# Reshaping a minibinder for a bacterial YcgL domain

The surface this binder covers on the YcgL domain-containing protein BW247_15695 is a patch of nonpolar side chains from helix, strand and loop, edged by charged and polar ones. The binder is a helical minibinder of 86 residues.

Target sequence: MKCFVYRSERRADTYLYLPRADDFSTVPEALMRVFGKASLALEFELTPARKLAQAEPRQVMESLREQGFYLQMPPANETLI

Starting binder: HNYSKKEKEELLKKIAIWIAKKFGLSKIETFKFLKQQLKGVPVKQIKGSMGFLLEVLYNERYGKLPSDKELKKLKKEVYEEFFLNQ

The two are predicted to dock like this:
């Protein structure tokens, strides 16, 4: 399946995967407000064999099929006080 | 800290109830949202996602983002309630 990856301008290491370019209609409005301005970072063919740095391809495919997007949040970072 | 899939769901349910009560949101819809966005995320990594998810749910309730001070307080409360001594 075709996959379009958008980088959040506001939030480091935060990405939004979509099945159609520039179609954010399936993403909750509250989520898009937190995600902020999106810029296209990558376009590729997603398959179960595709290796992704911080996501499991089958989970991404399932999320795109079931809710129309996949949100990749950064790995846990320790909160400095 | 190792969690089974059932234990992860129970943790998310408890967090969802806490958030829903804190913000005045539906417990069921909050739990559904957390499960969906944290699908396939190991329990050890949920801590890092809580800031983003708290902002989303706060915005859902109040129509605005929390201040940095308010978000830091919310994150500390969640960490102490659910992630301290893990």
């Amino acid at each position: 399946m075709k996959c379009f990856v958008y980088r959040s301008e506001r939030r480091a290491d935060t990405y939004l995967y979509l099945p159609r370019a520039d179609d954010f209609s399936t993403v909750p409005e509250a989520l898009m407000r937190v995600f902020g301005k999106a810029s296209l970072a990558l376009e590729f063919e997603l398959t179960p064999a595709r290796k992704l740095a911080q996501a499991e391809p089958r989970q991404v495919m399932e999320s795109l099929r079931e809710q129309g997007f996949y949100l990749q949040m950064p790995p846990a970072n320790e909160t400095l006080i | 800290h190792n969690y089974s899939k059932k234990e992860k769901e129970e943790l998310l349910k408890k967090i969802a109830i806490w958030i829903a009560k804190k913000f005045g949101l539906s417990k069921i819809e909050t739990f559904k949202f957390l499960k969906q966005q944290l699908k396939g995320v190991p329990v050890k990594q949920i801590k890092g996602s809580m800031g983003f998810l708290l902002e989303v749910l706060y915005n859902e309730r109040y129509g605005k983002l929390p201040s940095d001070k308010e978000l830091k307080k919310l994150k500390k409360e969640v960490y102490e309630e659910f992630f301290l001594n893990q």

All structures and binding effects here are computed, not measured. Each candidate adds mutations to the working design, the best binder so far, and is compared with it.

## Candidate 1: valine in place of Leu38, alanine in place of Gly51

Binder Leu38 grazes target Met73, and Gly51 has no lasting contact. Should we expect these mutations to improve the binder?

Result: No meaningful change is expected, so the working design stays. Neither new residue holds a target contact, suggesting that the brush with Met73 matters little.

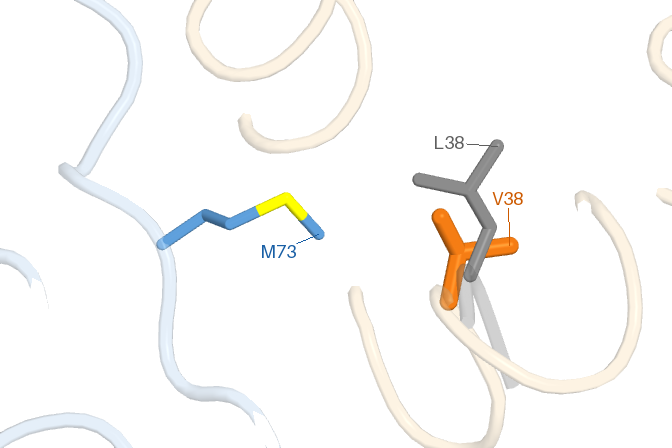
Valine in place of Leu38 near target Met73, with the old side chain gray, the new one orange and target residues blue. In every panel, a dashed line is a polar contact in that particular model; the description keeps to bonds found in a majority of the models.

## Candidate 2: isoleucine in place of Glu55 and Leu65

Binder Glu55 forms a salt bridge with target Arg11 and, like Leu65, rests against target Val34. Is binding better or worse with two isoleucines?

Result: Far worse, by prediction, and the pair is dropped. No reliable binding arrangement emerges. Losing the charge pair is a plausible cause, though either mutation could be responsible.

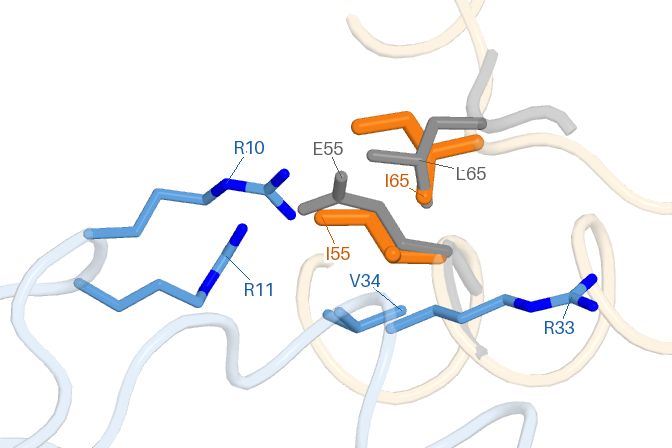
Isoleucine in place of Glu55 and Leu65, laid onto the earlier pose beside target Arg10, Arg11, Arg33 and Val34.

## Candidate 3: arginine in place of Glu9 and Lys47

Neither original residue steadily touches the target. How do the arginines alter recognition?

Result: Predicted recognition is about the same, and neither is kept. Arg9 makes no lasting contact, while Arg47 skims target Glu78, Thr79 and Ile81. Binder Glu55 gains a salt bridge to target Arg10, without evident benefit.

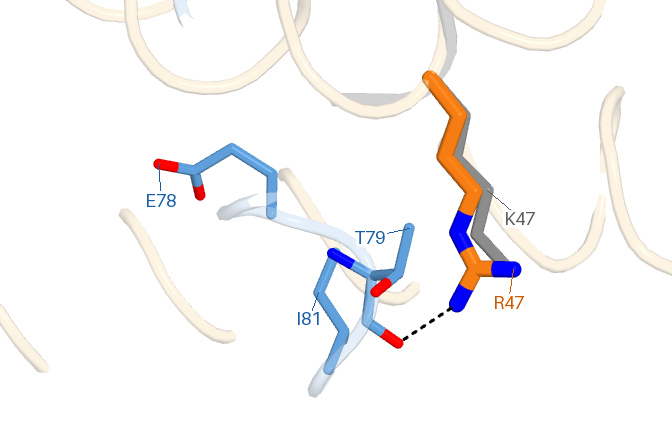
Arginine in place of Lys47, with target Glu78, Thr79 and Ile81.

## Candidate 4: tyrosine in place of Asn59 and Phe83

Binder Asn59 lies against target Ala30 and Arg33, while Phe83 has no stable contact. How does this candidate compare with the working design?

Result: It is predicted to bind far better and becomes the working design. Tyr59 keeps the same partners, and Tyr83 finds none. A ring may cover alanine and the arginine's hydrocarbon stem better than a small amide, but neither mutation is tested alone.

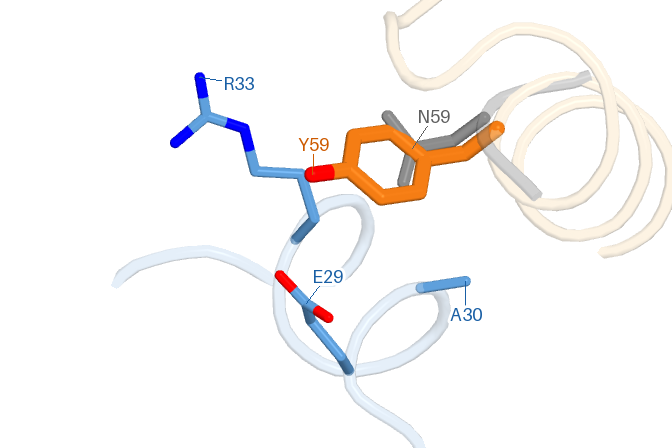
Tyrosine in place of Asn59, with target Glu29, Ala30 and Arg33.

## Candidate 5: tyrosine in place of Val56

Binder Val56 nestles against target Ala30, Leu31 and Val34. Does tyrosine help, hurt or do neither?

Result: It hurts predicted binding and is set aside. Tyr56 retains Ala30 and Leu31 but loses Val34. Binder Gln37 lets go of target Gln67 and Phe69, while binder Gln36 and Tyr59 gain hydrogen bonds to target Gln67 and Glu29, respectively. In this design, the ring may shift the binder unfavorably.

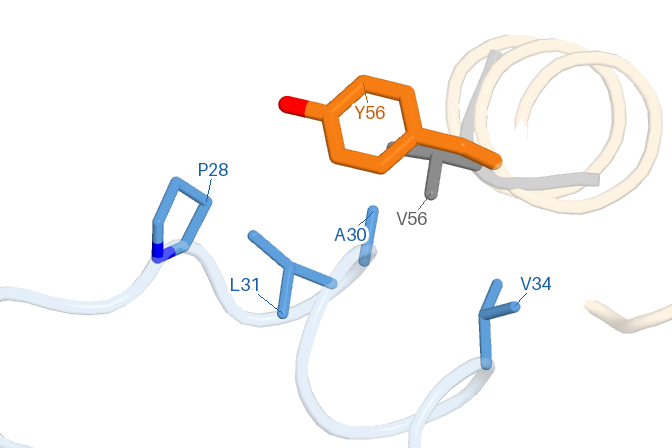
Tyrosine in place of Val56, with target Pro28, Ala30, Leu31 and Val34.

## Candidate 6: histidine in place of Gln36

Binder Gln36 leans on target Gln67. Would histidine raise or lower binding?

Result: Lower it, the prediction says, so glutamine stays. His36 still meets Gln67, but binder Gln37 loses target Phe69, and binder Lys39 loses its salt bridge to target Glu66. A rigid ring may fit this edge less well than a flexible amide.

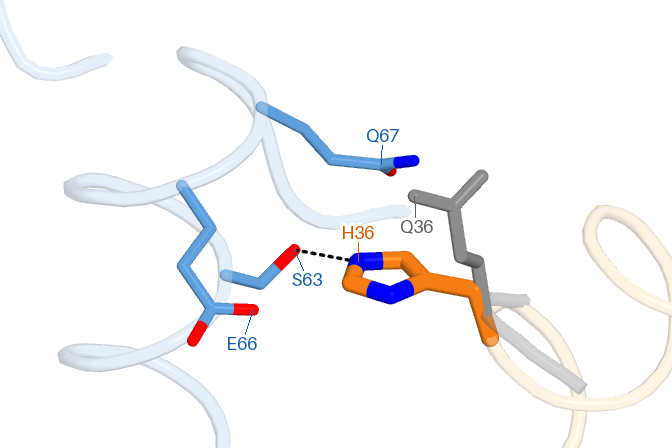
Histidine in place of Gln36, with target Ser63, Glu66 and Gln67.

## Candidate 7: arginine in place of Lys47

Binder Lys47 now brushes target Ala76 and Thr79. Should we expect arginine alone to bring an improvement?

Result: No, expect essentially no change, and the working design stands. Arg47 lightly touches target Glu78 and Leu80, apparently trading one marginal contact for another.

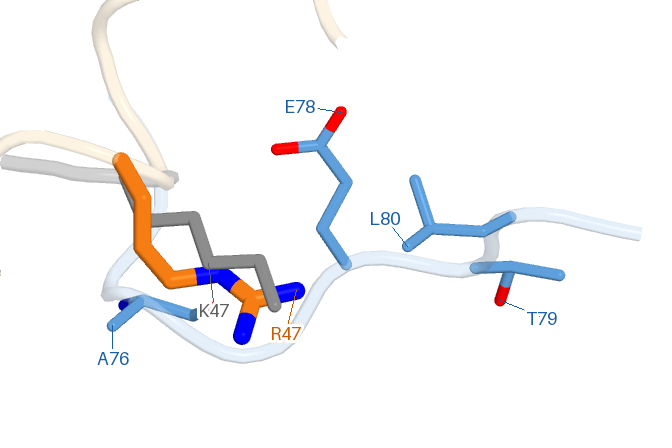
Arginine in place of Lys47, with target Ala76, Glu78, Thr79 and Leu80.

## Candidate 8: arginine in place of Ser49, lysine in place of Glu80

Binder Ser49 sits against target Met73, while Glu80 has no steady partner. Does the pair leave binding better or worse?

Result: Neither; predicted binding is about equal, and the pair is not kept. Arg49 still meets Met73, and Lys80 finds no partner. Binder Lys39 loses its bridge to target Glu66, and binder Phe52 loses target Thr14, possibly offsetting any gain.

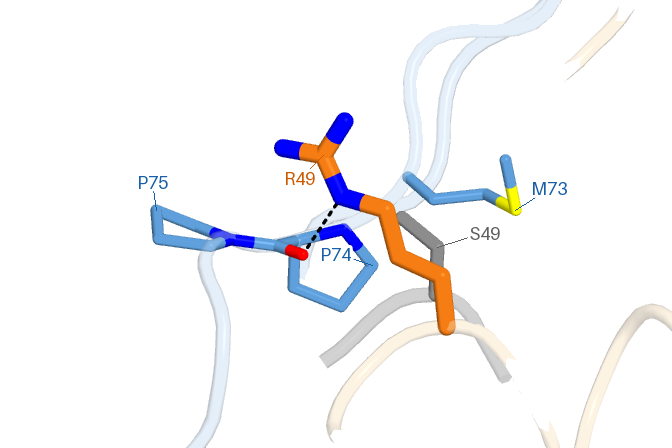
Arginine in place of Ser49, with target Met73, Pro74 and Pro75.

## Candidate 9: arginine in place of Lys47, phenylalanine in place of Leu57

Binder Lys47 skims target Ala76 and Thr79, and Leu57 has no lasting target contact. What happens to recognition?

Result: Predicted recognition improves, and both mutations carry forward. Neither new residue holds the target, and binder Val56 loses target Leu31, so contacts do not explain the gain. Since Arg47 alone is neutral, Phe57 is the likelier contributor, perhaps through packing within the binder.

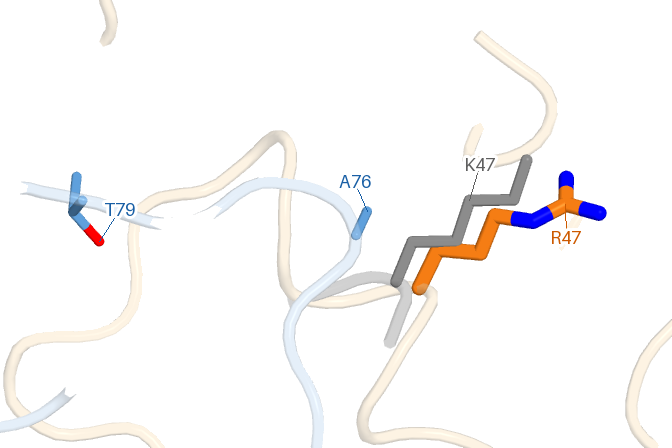
Arginine in place of Lys47, with target Ala76 and Thr79.

## Candidate 10: threonine in place of Gln37, leucine in place of Gly48, isoleucine in place of Ser49, glutamine in place of Phe52

Binder Gln37 hydrogen-bonds to target Gln67, Gly48 grazes target Pro74, and Ser49 meets target Met73. Phe52 sits among target Arg11, Thr14, Leu31, Val34, Phe35, Leu71 and Met73. How does this candidate compare?

Result: It is predicted to bind far worse and is discarded. The complex has no dependable structure. Polar glutamine in the largely nonpolar pocket is a natural suspect, but the other mutations may share the blame.

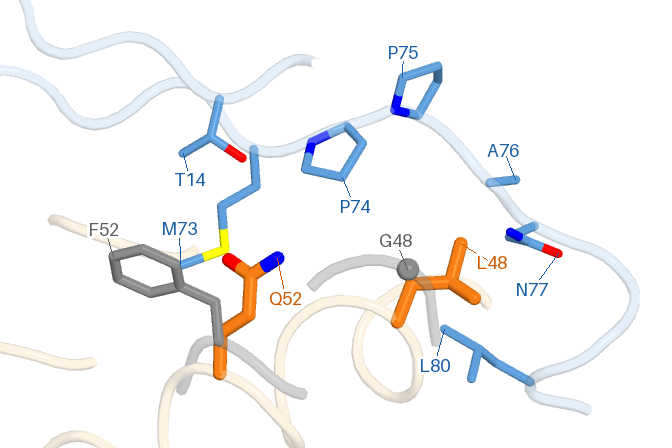
Glutamine in place of Phe52 and leucine in place of Gly48, with target residues including Thr14, Met73 and Pro74.

## Candidate 11: glutamate in place of Gln45

Binder Gln45 rests on target Pro75. Is glutamate helpful, harmful or neutral?

Result: Neutral in the prediction, so it is not adopted here. Glu45 keeps the proline contact, which probably depends more on shape than on charge.

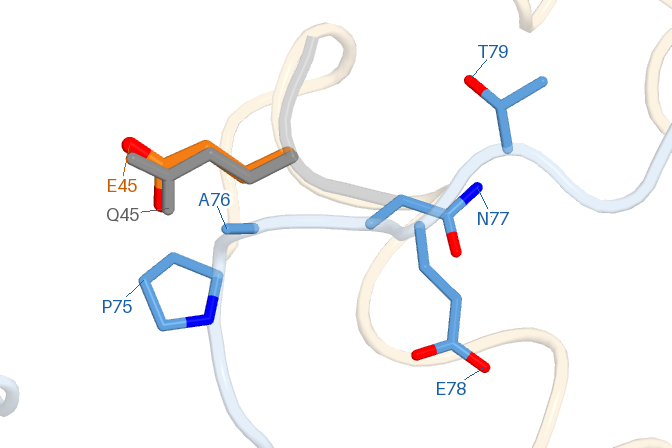
Glutamate in place of Gln45, with target Pro75 through Thr79.

## Candidate 12: phenylalanine in place of Gly48, arginine in place of Val56

Binder Gly48 just reaches target Pro74, and Val56 contacts target Ala30 and Val34. Would these mutations raise or lower binding?

Result: They lower predicted binding sharply and are dropped. No trustworthy pose is found. Phenylalanine may crowd the target loop, arginine may bring charge onto a nonpolar patch, or both.

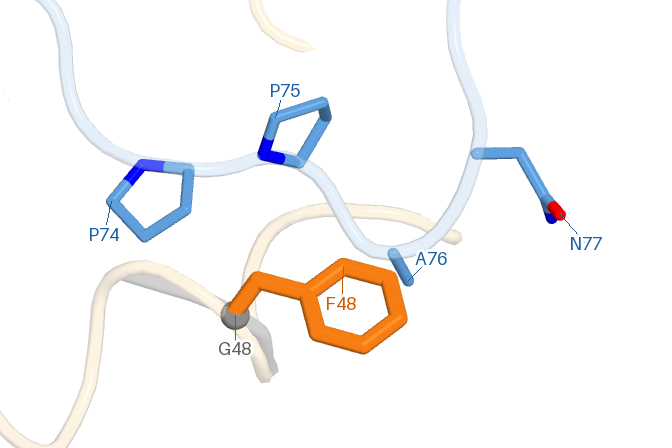
Phenylalanine in place of Gly48, laid onto the earlier pose beside target Pro74 through Asn77.

## Candidate 13: tyrosine in place of Gln36

Binder Gln36 still lies against target Gln67. Should we expect tyrosine to improve the binder?

Result: No, expect a decline; glutamine remains. Tyr36 touches target Glu66 and Gln67 and hydrogen-bonds to Glu66, while binder Lys39 gains a backbone hydrogen bond with target Gln59. These additions do not explain the decline, though histidine's result also hints that rings suit this position poorly.

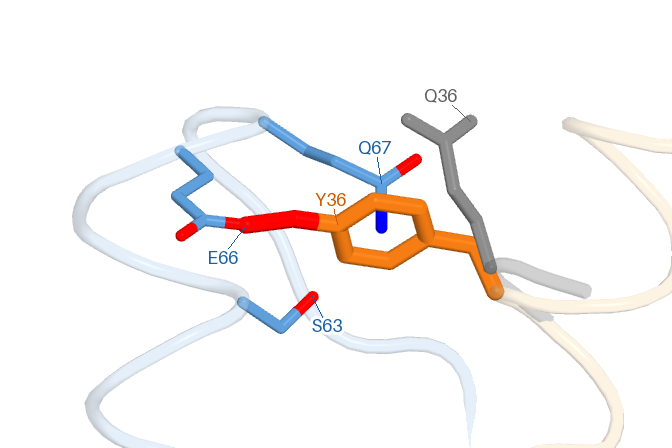
Tyrosine in place of Gln36, with target Ser63, Glu66 and Gln67.

## Candidate 14: proline in place of Val43, glutamate in place of Gln45, tyrosine in place of Val56, lysine in place of Tyr79

Binder Gln45 touches target Pro75, and Val56 touches target Ala30 and Val34. Val43 and Tyr79 have no steady partners. Is binding better or worse?

Result: Better, as computed, and all four mutations join the working design. Tyr56 covers target Ala30 and Leu31, Lys79 reaches target Ile81, and Glu45 grazes target Pro74 and Ala76. Pro43 has no target contact but might stabilize the start of its helix. No single mutation can be credited, and Tyr56, unfavorable earlier, may depend on its surroundings.

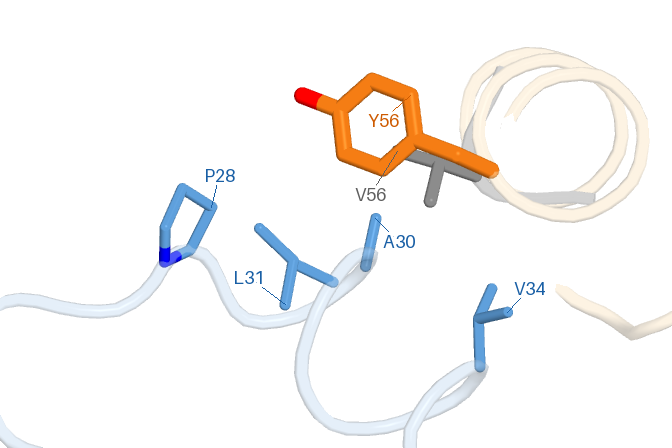
Tyrosine in place of Val56, with target Pro28, Ala30, Leu31 and Val34.

## Candidate 15: arginine in place of Ser49

Binder Ser49 contacts target Met73. How does arginine alone alter recognition?

Result: Predicted recognition improves, and Arg49 is kept. It lies along target Met73 and Pro75 and hydrogen-bonds to the Met73 backbone. Binder Tyr59 gains contact with target Glu29, while binder Phe52 loses target Phe35. The backbone bond, absent in candidate 8, may explain why arginine helps here.

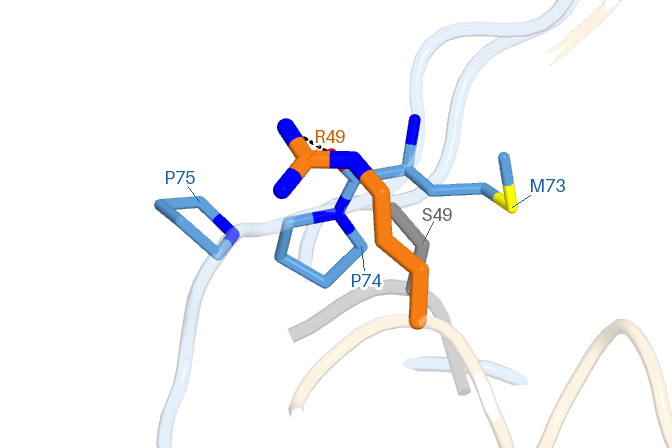
Arginine in place of Ser49, with target Met73, Pro74 and Pro75.

## Candidate 16: asparagine in place of Arg49, methionine in place of Phe52

Binder Arg49 holds the target Met73 backbone and touches Pro75, while Phe52 fills the pocket between target Leu31 and Met73. How does this candidate compare?

Result: It is predicted to bind far worse and is discarded. Asn49 still touches Met73 but loses the hydrogen bond and Pro75. Met52 keeps most pocket contacts but loses Leu31. Shorter reach and poorer filling may both contribute.

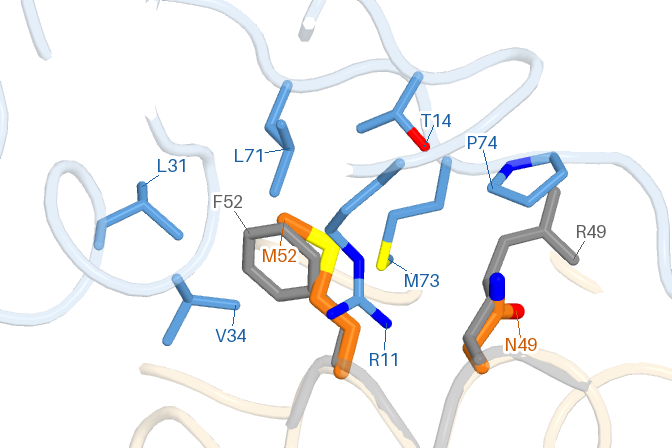
Methionine in place of Phe52 and asparagine in place of Arg49, with target residues including Leu31, Val34, Leu71 and Met73.

## Candidate 17: alanine in place of Gly51

Binder Gly51 brushes target Arg11. Does alanine help, hurt or do neither?

Result: Neither, by prediction, so glycine stays. Ala51 touches Arg11 just as lightly, suggesting room for a methyl group but little use for it.

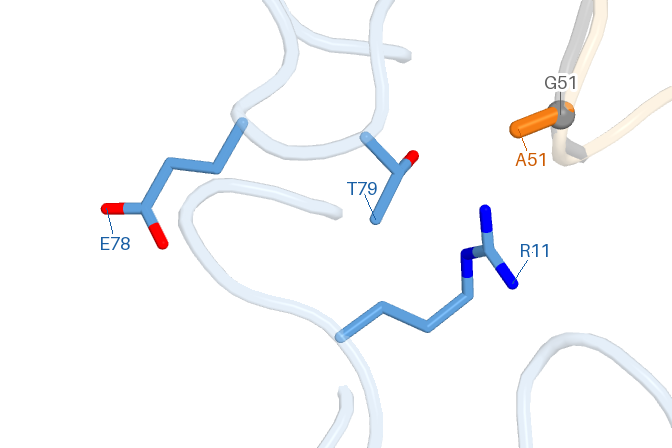
Alanine in place of Gly51, with target Arg11, Glu78 and Thr79.

## The resulting design

Candidate 15 is the best overall, with a confidently modelled interface and far better predicted binding than the start. It carries Pro43, Glu45, Arg47, Arg49, Tyr56, Phe57, Tyr59, Lys79 and Tyr83.

Final binder: HNYSKKEKEELLKKIAIWIAKKFGLSKIETFKFLKQQLKGVPPKEIRGRMGFLLEYFYYERYGKLPSDKELKKLKKEVKEEFYLNQ

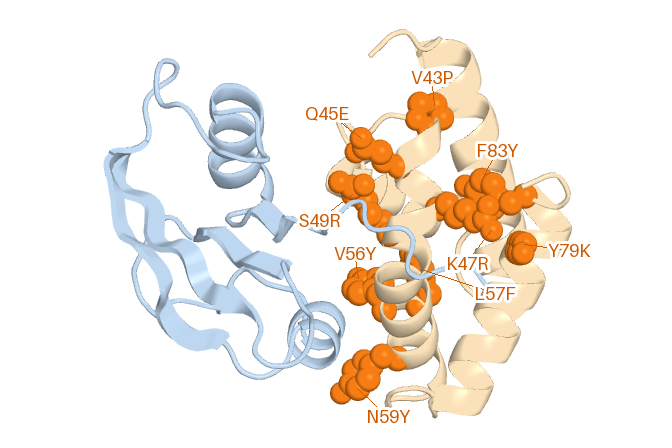
The whole final complex, with the target pale blue, the binder pale orange and side chains that differ from the start as orange spheres.

## What this target wants

The predictions favor an interface built on the binder's third helix. Phe52 fills the pocket around target Leu31, Val34, Leu71 and Met73, Glu55 pairs with target Arg10 and Arg11, and Tyr59 covers target Glu29, Ala30 and Arg33. Position 49 favors arginine when it can reach the target Met73 backbone. Position 56 takes valine or, depending on context, tyrosine. Phe57 appears to help indirectly.

At the edges, the favored design keeps binder Gln36 and Gln37 against target Gln67, Lys39 paired with target Glu62, and Leu65 against target Arg33 and Val34. Binder positions 45, 47 and 51 tolerate the conservative changes tried.

The predictions argue against histidine or tyrosine at binder position 36. They also discourage replacing Phe52 or Glu55, adding bulk at 48, or putting arginine at 56, although each of these warnings rests on combined mutations.